# A binder site built around R80, the arginine at the rim

R80 is the residue that stands out at this site. It is a positively charged loop side chain on the target, and three acidic residues of the starting binder, E18, E56 and E60, all form salt bridges with it. The rest of the site is greasier: strand residues V33, W35, A59, V61 and L72, with M30 and V79 in the neighboring loops.

The target is a bacterial GNAT family N-acetyltransferase, a member of a large group of enzymes that move acetyl groups from acetyl-CoA onto other molecules. The binder is a 77-residue minibinder made of helices. Nothing here was measured: the structures were modelled, and binding was judged in silico by how favorably a model rated each interface.

Target: MKQYRIDELRPKDHEEIKAYFEERFGSSQMEGVYWIPLDPDLLDEVQAAHAECQPFYFAVVLQPTTISFEFLIRTRNRVRCDCIRYANDAQRDSIIHFADSIFETLKILT

Starting binder, the first parent sequence: QHHISIRALILLFIFGDEEEFKKQFREFYKSSDFETILRLLRGLYRQFGGDEDFWEILRELFEDEEEYRRFRRALEQ

Computed backbone of the complex, before any changes:
């Protein structure tokens, strides 16, 4: 599984999600893409060894009717590196929990 | 005619296969003016411009060295 995706967002859901992310993570430089720092305690062995690539992130991609939590864990400033890889089980579970807590907080029906 | 959007190309660069990005970019390039290509590349440059691998990929997108230099100069202004 490469992403956790919710379709059919209502306009009010989109507005609330956008406001939530902008308040906590700043305005997106690329529209609808928010970079969420991964907890350093969740880094895998390769990512932990690559101190120069830290911090690591996953992306949330927000579009008018969809939101996607991407499971590709990566540094924001490198295009190629062995540390860029899909989330392991613990990392994936953390991302899903992050997403579900936001939906609960904002009262978004999925 | 359906054309791949700038946003879709940026997402393909970040999350997709590098060779698929190059293929789609080359088709996009054939149908786009300088300012449109520059807008795509500015989106990528904001994130990756400090990485030499970004510039290596960019150089590989253009077979003409002068064309590569034209875009790089515009990005670094």
């Amino acid at each position: 599984m490469k992403q956790y995706r919710i379709d059919e967002l209502r306009p009010k859901d989109h507005e609330e999600i956008k406001a939530y992310f902008e308040e906590r993570f700043g305005s997106s430089q690329m529209e609808g893409v928010y970079w969420i720092p991964l907890d350093p305690d969740l880094l895998d062995e390769v990512q932990a060894a690559h101190a120069e690539c830290q911090p690591f992130y996953f992306a949330v991609v927000l579009q008018p009717t969809t939101i996607s939590f991407e499971f590709l864990i990566r540094t924001r400033n490198r295009v190629r590196c062995d540390c860029i890889r899909y989330a392991n089980d613990a990392q994936r579970d953390s991302i899903i929990h992050f997403a579900d807590s936001i939906f609960e907080t904002l009262k978004i029906l999925t | 005619q359906h054309h791949i959007s700038i946003r879709a190309l940026i997402l393909l660069f970040i999350f997709g296969d590098e060779e698929e990005f190059k293929k789609q970019f080359r088709e996009f390039y054939k149908s786009s003016d300088f300012e449109t290509i520059l807008r795509l590349l500015r989106g990528l440059y904001r994130q990756f411009g400090g990485d030499e691998d970004f510039w290596e990929i960019l150089r590989e997108l253009f077979e003409d060295e002068e064309e590569y230099r034209r875009f790089r100069r515009a990005l670094e202004q």

Helix 1 of the binder lies along the greasy strands, helix 3 covers W35 through V79, and helices 2 and 4 bring the acids to R80. Each mutant below carries a single edit to the parent sequence of the moment.

## Around R80 and V79

The first edit was E60->A, on helix 4. E60 made one of the three salt bridges to the target's R80, and alanine has no charge to replace it. Predicted binding was unchanged, and the parent sequence stayed. A60 touched nothing on the target. The likely reason is that E18 and E56 still supplied negative charge to R80.

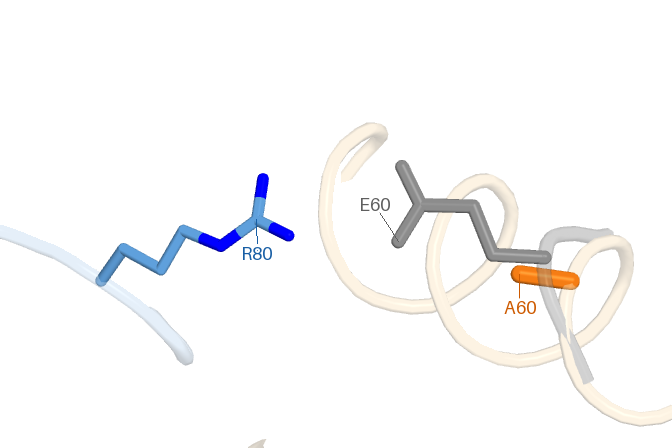
E60->A beside target residue R80, with the old side chain in gray, the new one in orange and the target in blue. These views use one predicted model apiece and draw its polar contacts as dashes; a bond that most other predictions lack is treated as absent in the text.

Next came F13->L on helix 1, where F13 lay against the target's V79. The edit swaps an aromatic ring for a smaller, still greasy side chain. The mutant ranked level with its parent, which was kept. L13 held the V79 contact, so greasiness probably matters more here than the ring. Elsewhere, D51 and D53 gained salt bridges to R78, while R7 lost its hydrogen bond to the backbone of L62 and L11 its contact with V61.

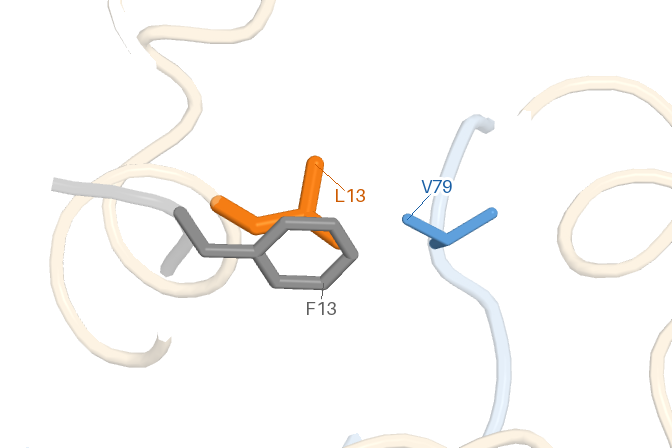
F13->L beside target residue V79.

## Helix 3 over W35 and R76

Q47 of the binder rested against W35 and R76 and used its side chain to hydrogen-bond the backbone of R76. The edit Q47->M removed that polar group but kept a long side chain. There was no predicted gain or loss, so Q47 remained. M47 made only slight contact with Q29 and R76. The same two new salt bridges to R78 appeared, from D51 and D53, and may have offset the loss, though the contacts do not settle it.

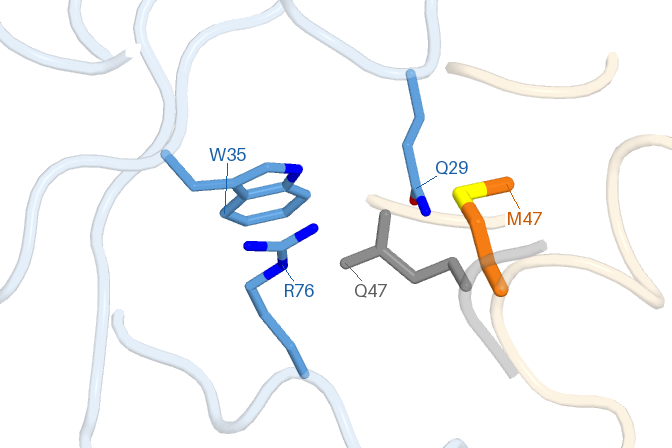
Q47->M beside target residues Q29, W35 and R76.

## The ends of helix 1 and helix 4

R7, on helix 1, reached the backbone of E31 and L62 with side-chain hydrogen bonds. The edit R7->K kept the positive charge on a different head group. Predicted binding held steady, and the parent sequence went forward. K7 kept the bond to E31 but not the one to L62. Lysine carries a single amine where arginine has a broader group, which may explain the lost partner.

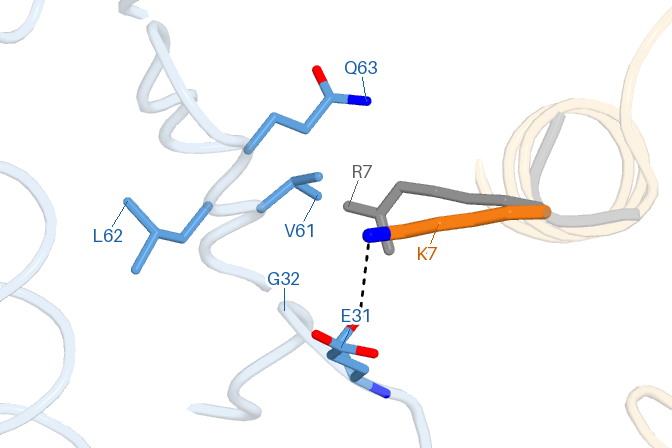
R7->K beside target residues E31, G32, V61, L62 and Q63.

I57, on helix 4, sat against V79 and the R80 side chain. I57->F put a larger aromatic group in its place. The mutant ranked about even, and I57 was retained. F57 touched the same two target residues, so the added size brought no new partner. Contacts farther off were reshuffled: I14 reached V33 but lost its backbone hydrogen bond to R74, F48 reached W35, and F15 left A59.

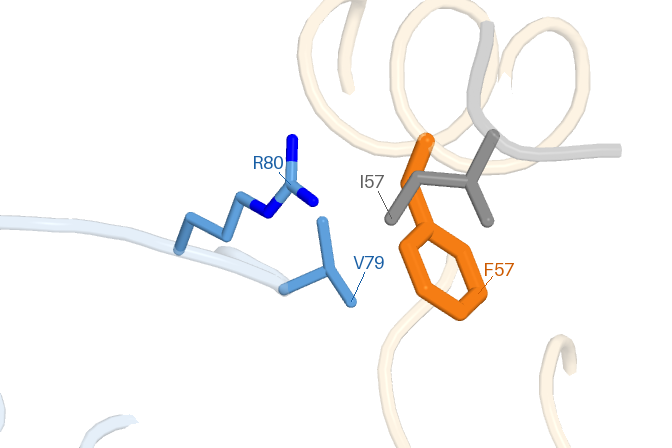
I57->F beside target residues V79 and R80.

D53, also on helix 4, lay against R80. The edit D53->T traded its negative charge for a small, neutral polar side chain. Predicted binding did not move, and D53 stayed in the parent. T53 touched both V79 and R80, yet the modelled salt bridges from E56 and E60 to R80 vanished. Why their loss cost nothing in the ranking is not clear from the contacts.

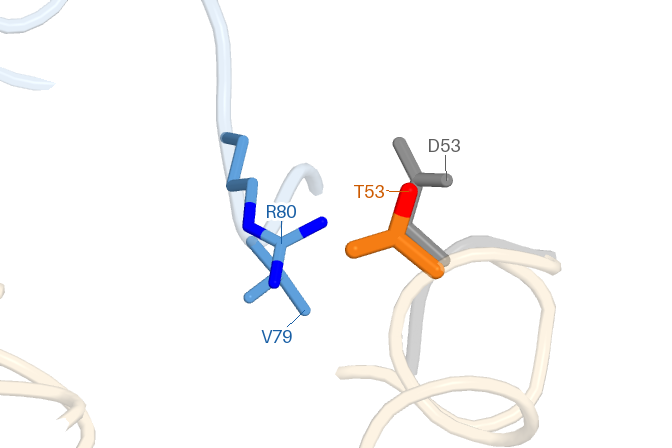
D53->T beside target residues V79 and R80.

F54 only grazed V79 from helix 4. F54->Y added a hydroxyl to the same ring. The result was a tie, and the parent sequence was unchanged. Y54 grazed V79 just as before, and the hydroxyl found no target partner, which probably explains the tie. I14 picked up a contact with M30.

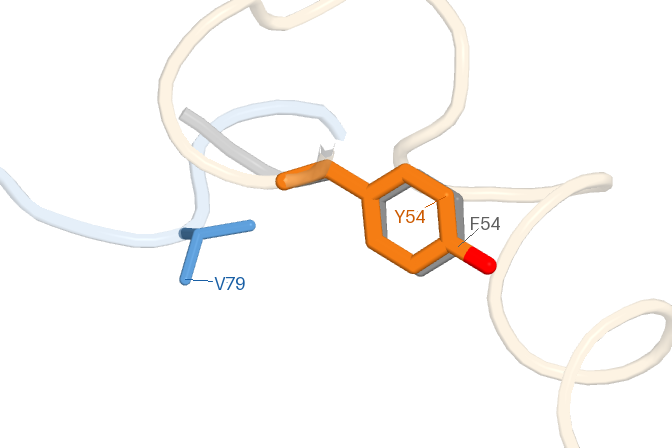
F54->Y beside target residue V79.

The next mutant returned to R7, still bonded to the backbone of E31 and L62. R7->Y exchanged the charge for an aromatic ring with a hydroxyl. It ranked no higher and no lower, so arginine was kept. Y7 held the hydrogen bond to the backbone of E31 and lay against Q63, while the L62 bond was gone. A tyrosine can both hydrogen-bond and make broad contact, which plausibly balanced the lost charge.

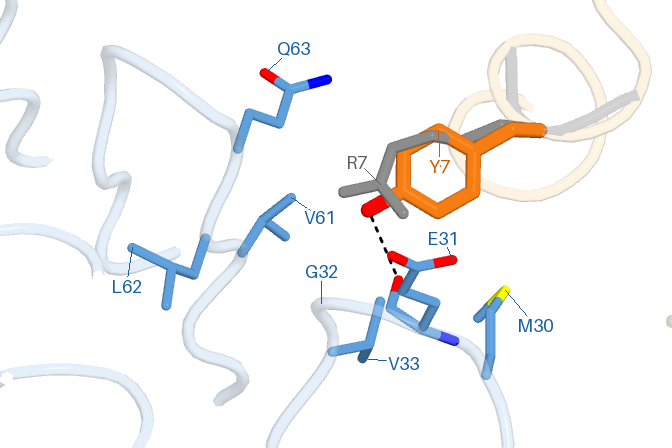
R7->Y beside target residues M30, E31, G32, V33, V61, L62 and Q63.

## Helix 1 against W35 and M30

I14 faced the target's W35, and its backbone hydrogen-bonded R74. The edit I14->L kept the same number of carbons but moved the branch farther out along the side chain. This brought a predicted gain, and I14->L was carried into the parent sequence. L14 kept W35 and the R74 bond and added M30. The different shape probably suits the greasy surface between those two residues better. R7 also came against E31, and Q47 against M30.

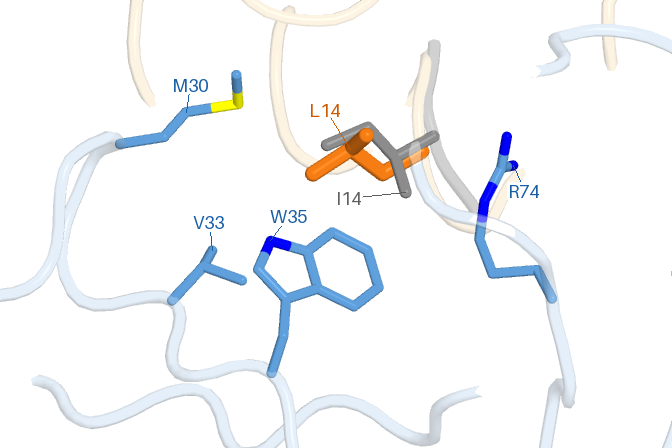
I14->L beside target residues M30, V33, W35 and R74.

In this new parent, R7 formed a salt bridge with E31, bonded to its backbone, and lay against E31 and Q63. R7->L replaced all that polarity with a greasy side chain. Predicted binding was unchanged, and R7 stayed. L7 touched only Q63. L14 lost M30 and E60 lost its salt bridge to R80, while F15 exchanged V61 for L72. An exposed salt bridge often adds little, which may be why its loss did not show.

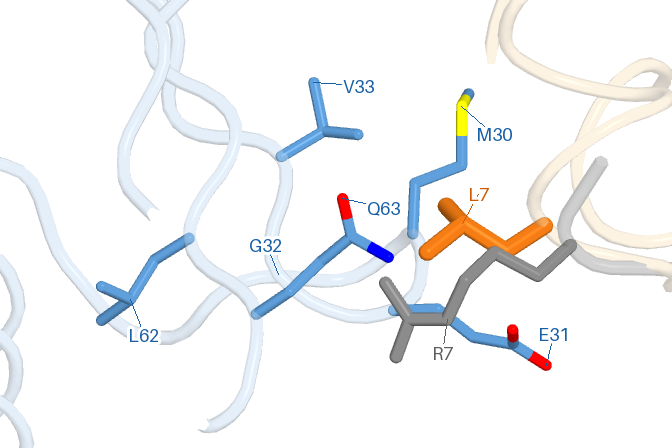
R7->L beside target residues M30, E31, G32, V33, L62 and Q63.

A8, the next residue on helix 1, had no contact with the target. The edit A8->G took away its methyl group. The mutant ranked the same as the parent sequence, which was kept. G8 made no contact either, in keeping with a position outside the interface. Glycine generally makes helices more flexible, but no such cost appeared in the ranking.

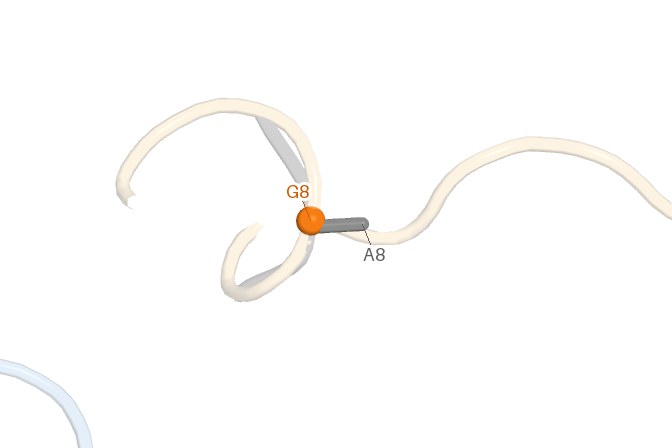
A8->G, with no target residue close enough to be drawn.

## Helix 3 beside M30

G43 of the binder lay close to M30 but, with no side chain, made only faint contact. G43->I placed a branched, greasy side chain there. The mutant ranked higher, and G43->I joined I14->L in the parent sequence. I43 now rested firmly against M30, a greasy pairing that likely filled space the glycine had left open. L14 reached V33 and F15 reached L72, while Q47 gave up M30.

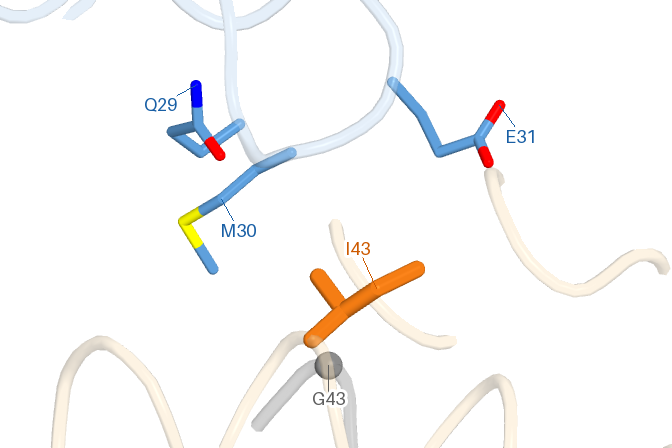
G43->I beside target residues Q29, M30 and E31.

## The strand-facing side of helix 1

F15 lay deep in the strand surface, touching A59, V61, E70 and L72. F15->L kept the position greasy but made it smaller and removed the ring. Predicted binding was reduced, and F15 was retained. L15 kept only E70. The smaller side chain probably could not cover the three greasy residues that the phenyl ring had reached. R7 and I10 also lost contacts around E31, so the damage may not be confined to one spot.

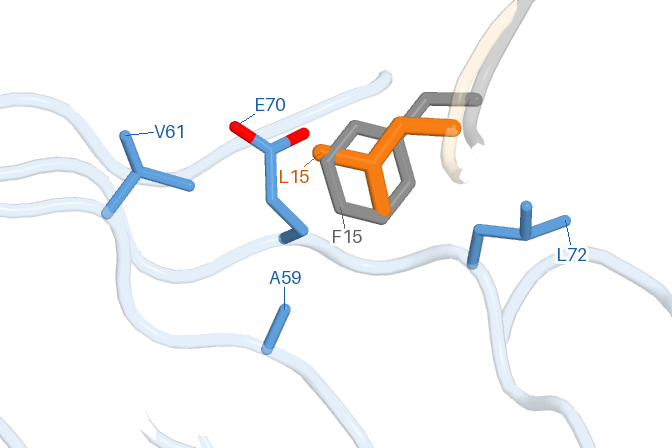
F15->L beside target residues A59, V61, E70 and L72.

R7->L was then tried again, now with I43 in the background. R7 hydrogen-bonded the backbone of E31 and lay against E31 and Q63. Once more the ranking did not shift, and the parent kept its arginine. L7 still lay against both residues without the hydrogen bond, so greasy contact may stand in for the polar one. L14 lost V33.

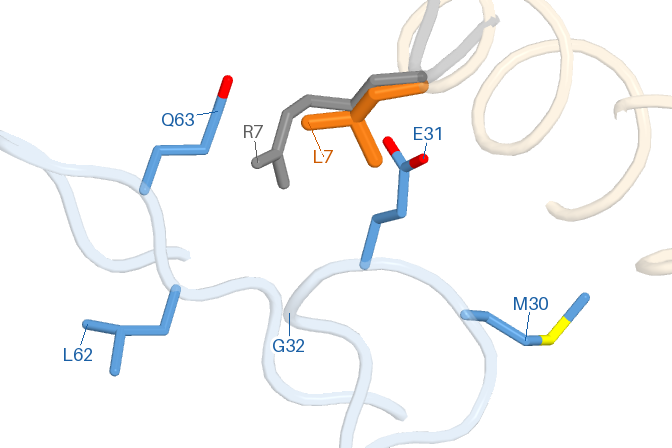
R7->L in the later parent, beside target residues M30, E31, G32, L62 and Q63.

L11 sat against V61. The edit L11->V shortened the side chain by one carbon. The two designs came out level, and L11 stayed. V11 kept its contact with V61, so the smaller greasy group was apparently enough. Q47 regained M30.

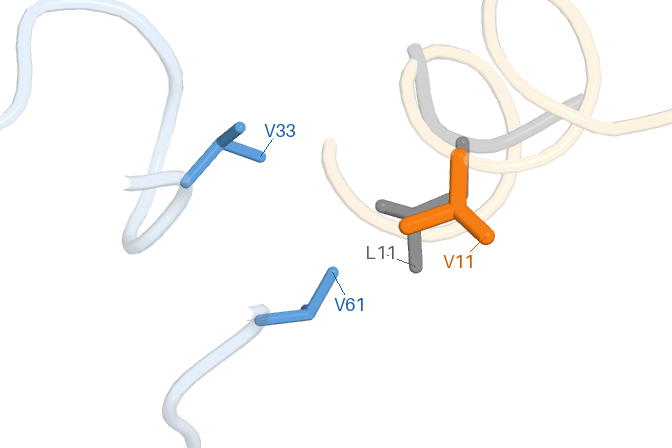
L11->V beside target residues V33 and V61.

## The outer faces of helices 3 and 4

E35, on helix 3, touched nothing on the target. E35->R reversed its charge. There was no predicted gain or loss, and E35 was kept. R35 also stayed clear of the target, which fits a side chain too remote to matter to the interface.

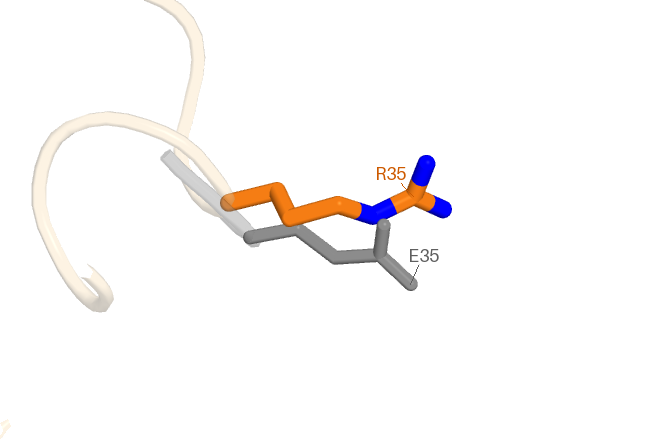
E35->R, with no target residue close enough to be drawn.

R46, farther along helix 3, made slight contact with Q29. R46->D reversed the charge and shortened the side chain. The mutant matched its parent, which went on unchanged. D46 lost Q29 altogether, and so weak a contact was probably worth little. Q47 again touched M30.

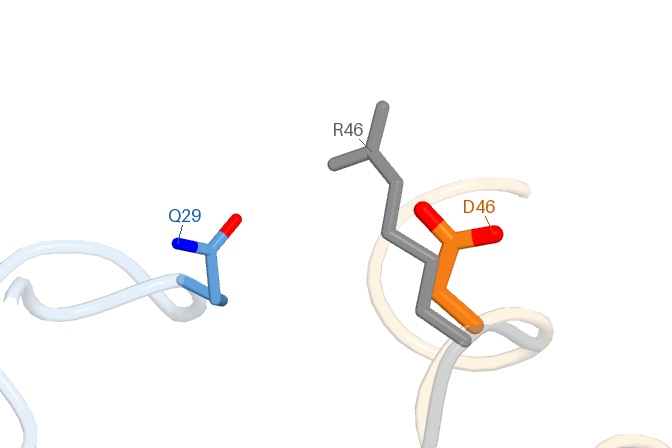
R46->D beside target residue Q29.

The last edit returned to I57, which lay against V79 and R80. I57->V removed one carbon. Predicted binding was much the same, and I57 stayed. V57 made only light contact with both residues, as its smaller size would suggest. F15 lost L72 and D53 its salt bridge to R80, and the contacts do not explain why this left the ranking unmoved.

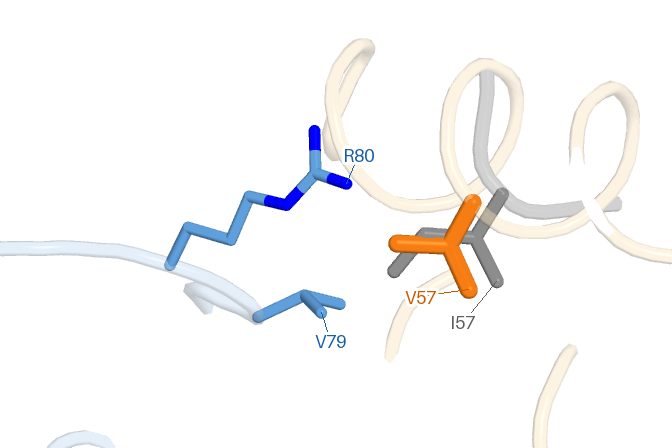
I57->V beside target residues V79 and R80.

## The whole interface

The best design is the starting binder with I14->L and G43->I. It ranks far higher than the start, and its interface is modelled with confidence, although real binding remains untested.

Final binder: QHHISIRALILLFLFGDEEEFKKQFREFYKSSDFETILRLLRILYRQFGGDEDFWEILRELFEDEEEYRRFRRALEQ

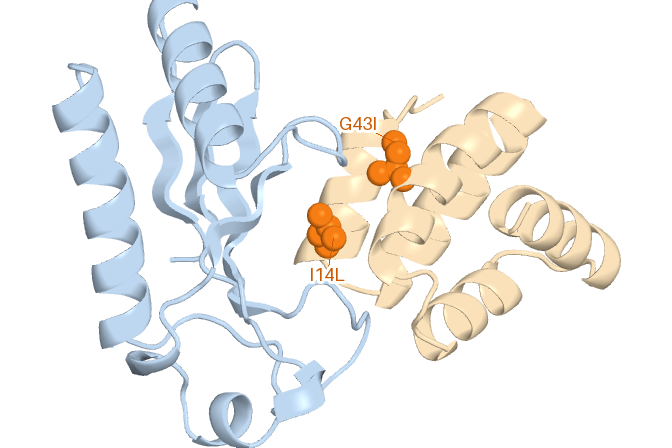
The whole final complex, with the target in pale blue, the binder in pale orange and the side chains that differ from the start as orange spheres.

## What this target wants from a binder

The predictions favor a greasy helix 1 laid along the strands. Position 15 wants a large aromatic side chain: phenylalanine covers A59, V61 and L72, and leucine there was the one edit that ranked lower. Position 14 favors leucine over isoleucine, against M30, V33 and W35. Position 43 favors isoleucine over glycine, because M30 offers a greasy surface that a bare backbone leaves uncovered.

Other contact positions are more forgiving. Position 11 took leucine or valine against V61, and position 13 took phenylalanine or leucine against V79. Position 57 accepted isoleucine, phenylalanine or valine. Position 7 took arginine, lysine, tyrosine or leucine near E31, so no single chemistry is required there. Glutamine at 47 bonds to R76, but methionine ranked equally well.

R80 calls for acidic neighbors on general charge grounds, and E18, D53 and E56 supply them in the final model. No single one of the acids tested, at 53 and 60, proved essential; E18 and E56 were never edited. Extra positive charge near R80 is best avoided as a matter of chemistry, though no edit tested it. The clearer warnings are against shrinking F15 and against leaving a gap beside M30.